Side-chain substitutions in a nanobody against a Streptomyces anti-anti-sigma factor

The target was an anti-anti-sigma factor from Streptomyces. Its binding site comprised helices and adjoining loops, with aliphatic side chains lying beside polar and charged ones.

Target sequence: MDGVTVAQYEGRGVRVVVARGSYDMHSITSLADALDTATREHRKVVLDASGITFADSTLLNLLILTHQATDLRVAAPTQQLRRVLELTGVDAVLTVRATVEEAAAC

Starting nanobody sequence: DVQLVESGGGLVQPGGSLRLSCAASGFTDDIDATGWFRQAPGKEREFIGTISDGYGIIWYAVSEKGRFTISRDNSKNTLYLQMNSLRPEDTAVYYCARVALDEGGDIEIYWGQGTLVTVSS

The two are predicted to dock like this:
């Protein structure tokens, strides 16, 4: 395996997708599948990014495309991921919050 | 040598248009994104929009919806910012920036020197 795991749960009427590991074009498929399923079933989806250790344009593209399909929020990014989201302007397009609870509430 | 060079800035009347260019050279990384930012005097740098490398997905700051358009010419390795319906509030130095993520997980950001846009009657 490529060292990624994807889990999901529901709370407060929101689907939470939990991603762990390093994401690139070789490892993205399970997360992309989970987010695609979530967009078909829910109007608000939170990605718990606390376990994401590496990301490149593959993840950024997935986040943007997912947000176009549903109200995607990103919760708890690491400091490095938060900096990537800021420098690329993704955080100006979709909601980024420090906790899952905050991302779900807004 | 890695370089980003902005051009196309100048003085324009309110309501006018400008097209800015960002010529890139010396980049070898396959995974990055290139975008436009601006900074007015005494203000924080403000995001305008980004295009991802590879797939070419474009996203913009919500505040600039409809007036600014990003396009790319891969044969010239050049990114463009078309700005329409310019207002005095658009006066700023405009920068292009490229974000590269190397294999070690380090973030590298490259900024151009900027091109000044002045919107004044």
């Amino acid at each position: 395996m490529d060292g990624v795991t994807v889990a999901q749960y529901e709370g407060r009427g929101v689907r939470v997708v939990v991603a762990r590991g390093s994401y690139d074009m070789h490892s993205i498929t399970s997360l992309a599948d989970a987010l695609d399923t979530a967009t078909r079933e829910h109007r608000k989806v939170v990605l718990d990014a606390s376990g994401i250790t590496f990301a490149d344009s593959t993840l950024l593209n997935l986040l943007i495309l997912t947000h176009q399909a549903t109200d995607l929020r990103v919760a708890a990014p690491t400091q490095q991921l938060r900096r990537v989201l800021e420098l690329t302007g993704v955080d100006a397009v979709l909601t980024v919050r420090a906790t899952v609870e905050e991302a779900a509430a807004c | 040598d890695v370089q980003l060079v902005e051009s196309g800035g100048g003085l324009v009347q309110p309501g006018g248009s400008l097209r800015l260019s960002c010529a890139a050279s010396g980049f070898t990384d396959d995974i990055d994104a290139t975008g436009w930012f601006r900074q007015a005097p005494g203000k924080e740098r403000e995001f305008i929009g980004t295009i991802s490398d590879g797939y070419g997905i474009i996203w913009y700051a919500v505040s600039e919806k409809g007036r600014f358009t990003i396009s790319r010419d891969n044969s010239k390795n050049t990114l463009y910012l078309q700005m329409n319906s310019l207002r005095p509030e658009d006066t700023a130095v405009y920068y292009c920036a490229r974000v590269a993520l190397d294999e070690g997980g380090d973030i590298e950001i490259y900024w151009g020197q900027g091109t000044l846009v002045t919107v004044s009657s």

Residues were numbered sequentially along each chain, not by an antibody scheme. Initially, the binder's CDR2 lay against target Asn61, Ile64, Leu65, Thr88, Val90 and Val93, while CDR3 met target Asp56 and the helix running from Gln80 to Thr88. Each round was compared with the incumbent, the best design at that point, and all substitutions were in the binder. Every structure and binding change was a computational prediction, unconfirmed by measurement.

1. In the computational screen, S52R+V99L was predicted to weaken binding greatly. In the starting design, CDR2 Ser52 hydrogen-bonded to target Asn61, and CDR3 Val99 rested against target Leu87 and Thr88. The variant could not be placed reliably on the target, so neither substitution could be singled out, and the starting design was kept.

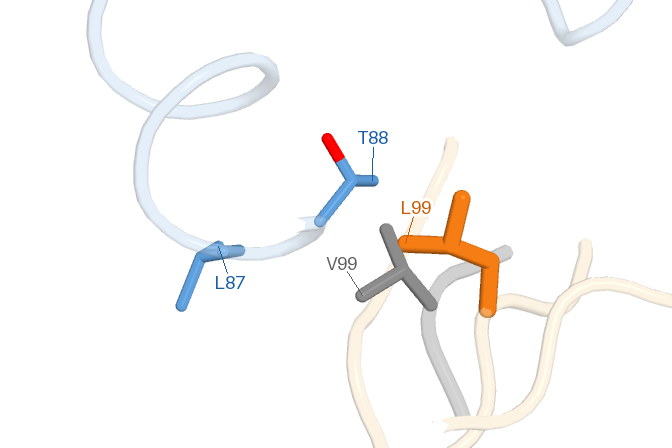
V99L, laid onto the earlier design's pose, is shown with the old side chain gray, the new one orange and target Leu87 and Thr88 blue. Dashes in these pictures mark polar contacts in a single prediction; the text goes by what most predictions agree on, which may be fewer bonds.

2. Introduced into the incumbent, I57L+L101S produced essentially no net change in predicted binding. In CDR2, Leu57 kept the contacts of isoleucine with target Asn61, Ile64 and Leu65. In CDR3, Leu101 had packed against target Asp56 and Val84, whereas serine only grazed target Phe54 and Ala55. The substitutions might have been neutral or might have offset each other, and the pair was not adopted.

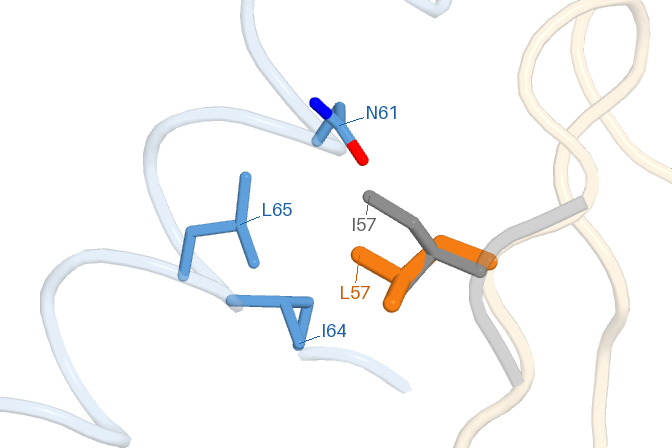
I57L is shown beside target Asn61, Ile64 and Leu65.

3. The I31F+W59Q+D106K mutant was expected to bind far less avidly than the incumbent and was discarded. It had no dependable pose. Binder Ile31 and Asp106 had made little contact, but CDR2 Trp59 had covered target Ile64, Thr88, Val90 and Val93 and hydrogen-bonded to the Thr88 backbone. Removing the indole from this largely nonpolar patch was the likeliest cause, although it was not tested alone.

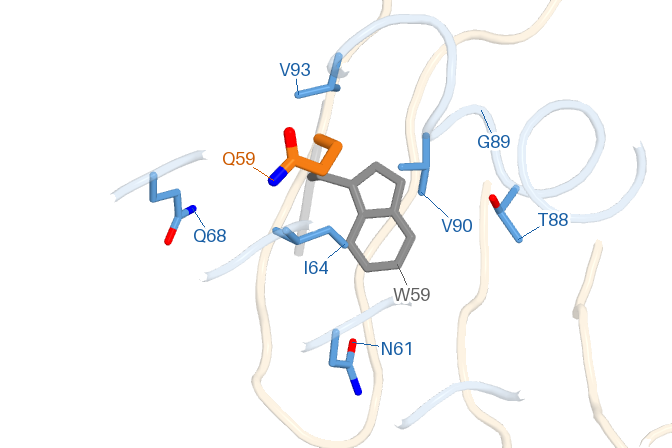
W59Q is shown among target residues including Ile64, Thr88, Val90 and Val93.

4. S52N+Y55R+I57T was predicted to weaken binding severely and was rejected. All three original CDR2 residues had touched target Asn61, with Ile57 also reaching target Ile64 and Leu65. A smaller, more polar threonine might have suited those aliphatic partners poorly, but no trustworthy complex emerged to show this.

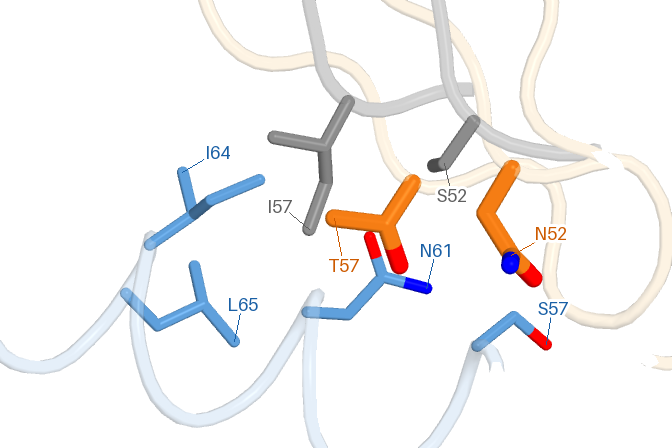
I57T and S52N are shown with target Ser57, Asn61, Ile64 and Leu65.

5. Introduced alone, I57L produced a gain in predicted binding, and the variant became the incumbent. Leucine met target Asn61, Ile64 and Leu65 just as isoleucine had, so the contacts did not explain the gain. Moving the side-chain branch outward possibly improved the fit to the helix. The result also implied that L101S had cancelled this benefit in round 2.

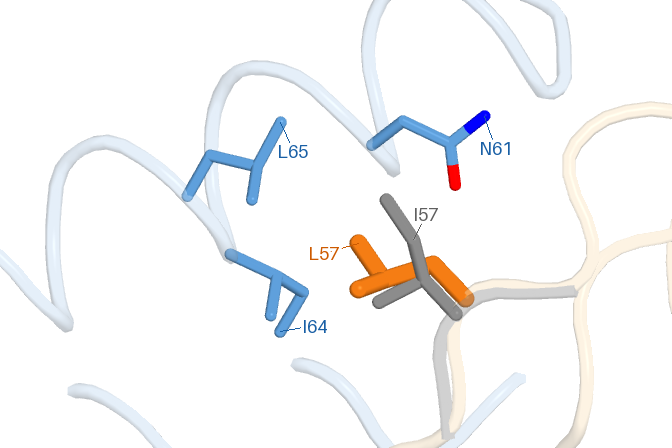
I57L is shown against target Asn61, Ile64 and Leu65.

6. The L57Y+I109F mutant was expected to bind much less avidly than the incumbent and was set aside. Aromatic rings replaced CDR2 Leu57, which lay on target Asn61, Ile64 and Leu65, and CDR3 Ile109, which lay on target Leu87. Either ring might have fitted badly, but the pose was too uncertain to tell.

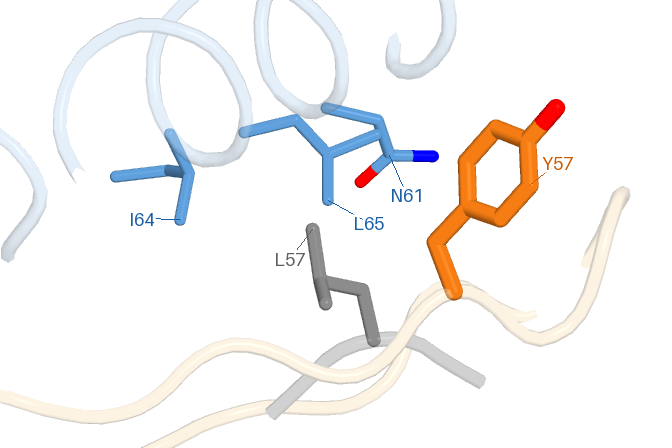
L57Y is shown with target Asn61, Ile64 and Leu65.

7. V99S+I107M was predicted to weaken binding sharply and was not retained. In CDR3, Ser99 only brushed target Thr88, where valine had packed against both Leu87 and Thr88. Binder Met107 kept target Val84 but exchanged Arg83 for Asp56. Binder Asp32 and Val62 also lost hydrogen bonds to the target backbone, and Trp59 its packing on target Thr88. Poorer nonpolar coverage of the helix was a plausible cause.

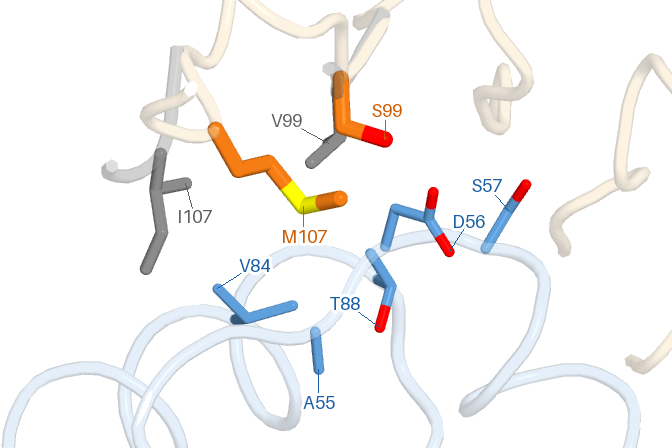
I107M and V99S are shown near target Asp56, Val84 and Thr88, with the old binder laid onto the new pose.

8. On its own, I109F produced a large loss in predicted binding, so Ile109 stayed. Phenylalanine still contacted target Leu87, but binder Trp59 no longer packed against target Thr88. Binder Asp32 lost its hydrogen bond to the target Ser57 backbone, though it also escaped the like charge of target Asp56. The larger ring appeared to unsettle the wider interface, and might have sufficed for the outcome of round 6.

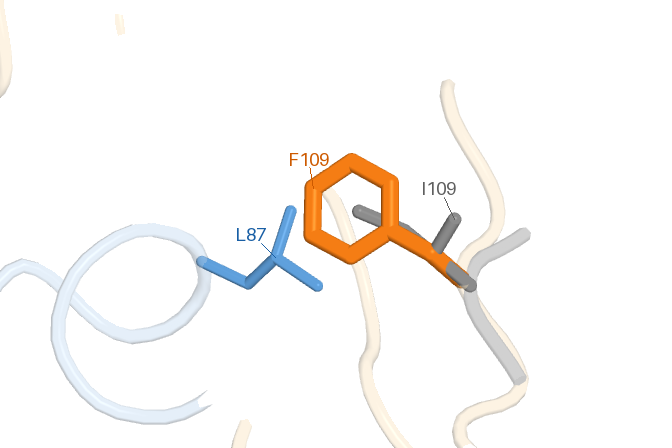
I109F is shown next to target Leu87.

9. The T50Q+L57Y+L101M mutant was expected to bind far less avidly, leaving the incumbent in place. It altered CDR2 Thr50, which hydrogen-bonded to the target Thr88 backbone, together with the leucines facing target Ile64 and Val84. Without a credible bound arrangement, their contributions could not be separated.

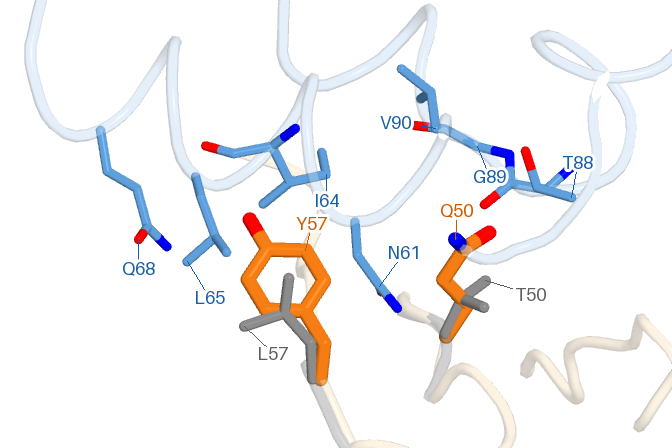
L57Y and T50Q, laid onto the earlier design's pose, are shown near target Asn61, Ile64, Leu65 and Thr88.

10. In the screen, A33R+S52T+I109L was predicted to weaken binding greatly and was dropped. CDR1 Ala33 had lightly touched target Thr88, while binder Ser52 and Ile109 had engaged target Asn61 and Leu87, respectively. A long, charged arginine was the most drastic change and might have lacked room, but no reliable pose supported that inference.

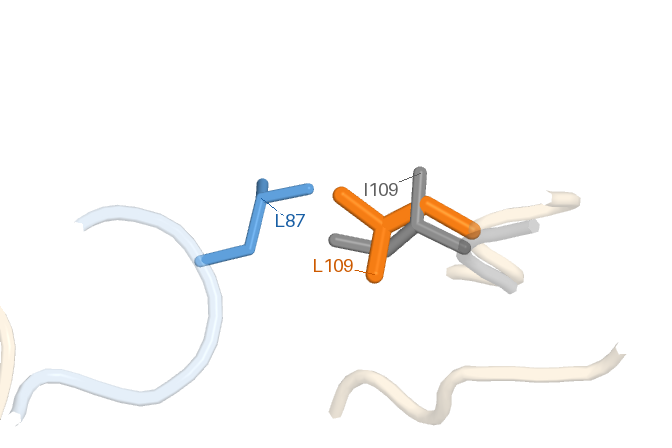
I109L, laid onto the earlier design's pose, is shown with target Leu87.

11. Introduced into the incumbent, A33L+T50L+L101H produced a large computed loss in binding and was rejected. The substitutions added bulk near target Thr88, removed the hydroxyl of binder Thr50, and put a polar ring where leucine had met target Asp56 and Val84. Any of these could have mattered, and the variant's placement remained unresolved.

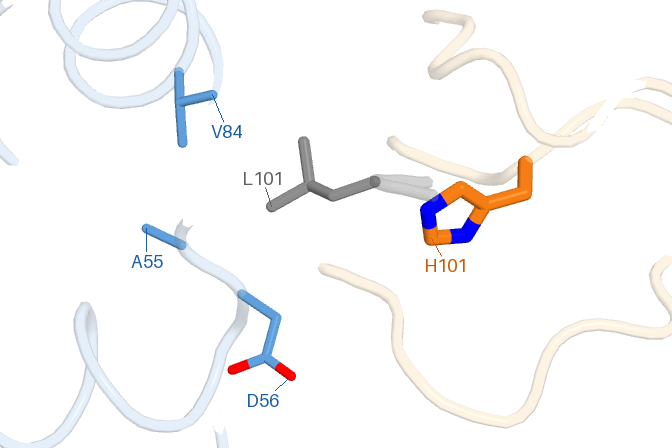
L101H, laid onto the earlier design's pose, is shown with target Ala55, Asp56 and Val84.

12. The L101F+I107F mutant was expected to bind far more avidly than the incumbent and replaced it. In CDR3, Phe101 kept target Asp56 and Val84 and added Ala55, while Phe107 kept target Arg83 and Val84 and added Gln80 and Leu87. In CDR1, Ile31 took over from Asp32 in hydrogen bonding to target Ser57, using its backbone, and Asp32 no longer sat close to the like-charged target Asp56. Together, the rings probably covered the surface around Val84 more fully, outweighing the lost packing of binder Trp59 on target Thr88.

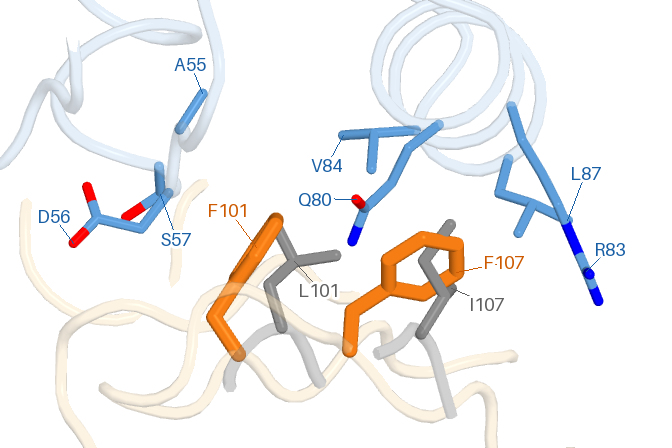
I107F and L101F are shown with target residues including Ala55, Asp56, Gln80, Arg83, Val84 and Leu87.

13. S52F+L57I+G105K was predicted to weaken binding severely and was not kept. Binder Phe52 traded a hydrogen bond to target Asn61 for packing against Ser57, Leu60 and Asn61, but binder Ile57 retained only target Leu65. CDR3 Lys105 lacked the backbone hydrogen bond that glycine had made to target Gln80. Reversing round 5 probably contributed, and the new ring might also have displaced isoleucine from the helix.

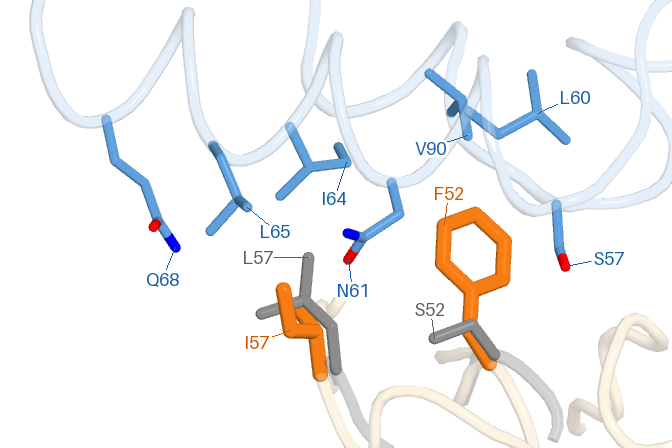
L57I and S52F are shown near target Ser57, Leu60, Asn61, Ile64 and Leu65.

14. Placed in the incumbent, F101V+G105S+D106A produced a large loss in modelled binding and was discarded. Binder Val101 and Ser105 both settled against target Phe54, and the former ring's contacts with target Ala55, Asp56 and Val84 disappeared. So did the hydrogen bonds from binder positions 105 and 106 to target Gln80, and from binder Ile31 to target Ser57. CDR3 thus seemed to have lost nonpolar and polar anchors at once.

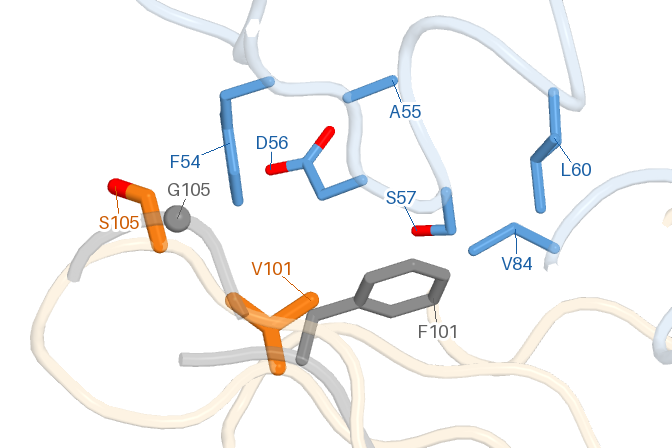
F101V and G105S are shown near target Phe54, Ala55, Asp56 and Val84.

15. The D32Y+T50Q+F101M mutant was expected to bind much less avidly, and the incumbent stood. CDR1 Tyr32 spread over target Asp56, Ser57, Leu60 and Val84, but binder Met101 made only glancing contacts and Ile31 lost its hold on target Asp56 and Ser57. Binder Gln50 touched target Thr88 without threonine's hydrogen bond. The tyrosine's new contacts apparently could not compensate.

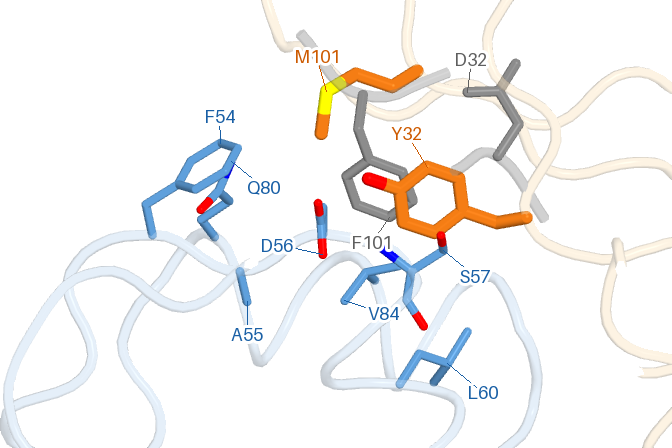
F101M and D32Y are shown near target Ala55, Asp56, Ser57, Leu60 and Val84.

16. S52L+G54F+G105E was predicted to strengthen binding, and the variant became the incumbent. Binder Leu52 replaced serine's hydrogen bond with packing against target Ser57, Leu60 and Asn61. Binder Phe54 merely skimmed target Met25, and Glu105 gave up the backbone hydrogen bond to target Gln80. Meanwhile, binder Trp59 gained packing on target Thr88 and Gly89 and a hydrogen bond to the Gly89 backbone. Leucine's nonpolar contacts might have helped, but they were not isolated, and phenylalanine had reached the same residues in round 13.

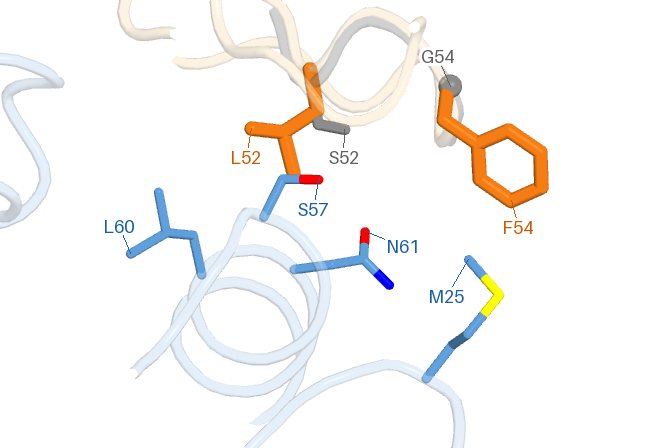
S52L and G54F are shown with target Met25, Ser57, Leu60 and Asn61.

17. Introduced into the incumbent, T50Y+D102Y produced a loss in predicted binding and was not adopted. Binder Tyr50 lay against target Leu87 and Thr88, hydrogen-bonding to the backbone of Leu87 instead of Thr88, while binder Trp59 lost its contacts with target Gly89. CDR3 position 102 only grazed target Phe54 before and after. The bulkier residue at position 50 might therefore have disturbed the tryptophan.

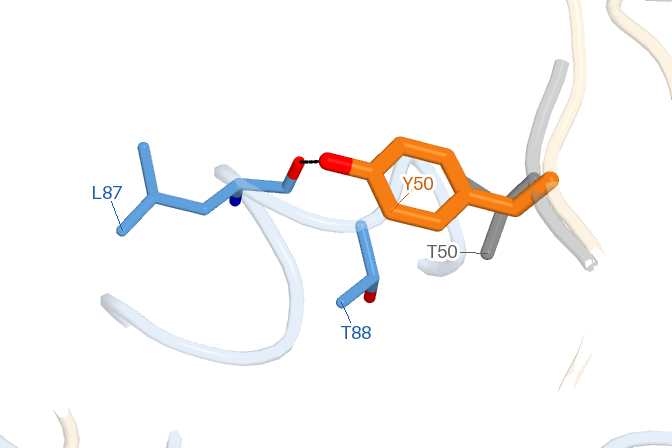
T50Y is shown with target Leu87 and Thr88.

18. The Y55W+G104M+F107Q mutant was expected to bind less avidly than the incumbent and was rejected. CDR2 Trp55 preserved packing against target Ser57, Thr58 and Asn61, with hydrogen bonding shifted from Thr58 to Ser57. Binder Met104 found no stable partner. Binder Gln107 hydrogen-bonded to target Gln80 but relinquished Arg83 and Leu87, suggesting that a polar contact did not make up for the ring's broader coverage.

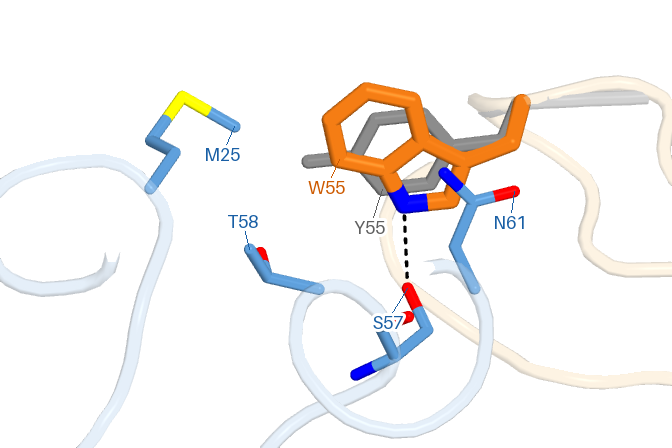
Y55W is shown with target Met25, Ser57, Thr58 and Asn61.

The best design overall came from round 16 and carried S52L+G54F+I57L+L101F+G105E+I107F. Its interface was modelled with confidence, and it was predicted to bind far more strongly than the starting nanobody.

Final sequence: DVQLVESGGGLVQPGGSLRLSCAASGFTDDIDATGWFRQAPGKEREFIGTILDFYGLIWYAVSEKGRFTISRDNSKNTLYLQMNSLRPEDTAVYYCARVAFDEGEDFEIYWGQGTLVTVSS

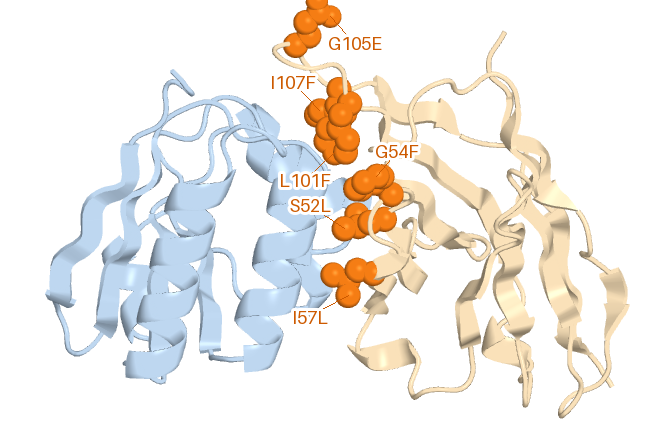
The final complex is shown with the target pale blue, the binder pale orange and the side chains that differ from the start as orange spheres.

Taken together, the predictions favored broad nonpolar packing supported by hydrogen bonds. In CDR3, they favored the pair Phe101 and Phe107 around target Val84, with compact Val99 and Ile109 against target Thr88 and Leu87. In CDR2, they favored Leu57 on target Asn61, Ile64 and Leu65, and Trp59 across target Ile64, Val90 and Val93, with both Trp59 and the small Thr50 bonding to the target Thr88 backbone. Binder Tyr55 and Asp106 supplied hydrogen bonds to target Thr58 and Gln80, while Leu52 was favored in combination with G54F and G105E. The clearest single substitution to avoid was I109F. On the less direct evidence of combined substitutions, the predictions also disfavored replacing binder Trp59, enlarging binder positions 33 or 50, placing tyrosine at 57, and putting small or polar side chains at 101 or 107.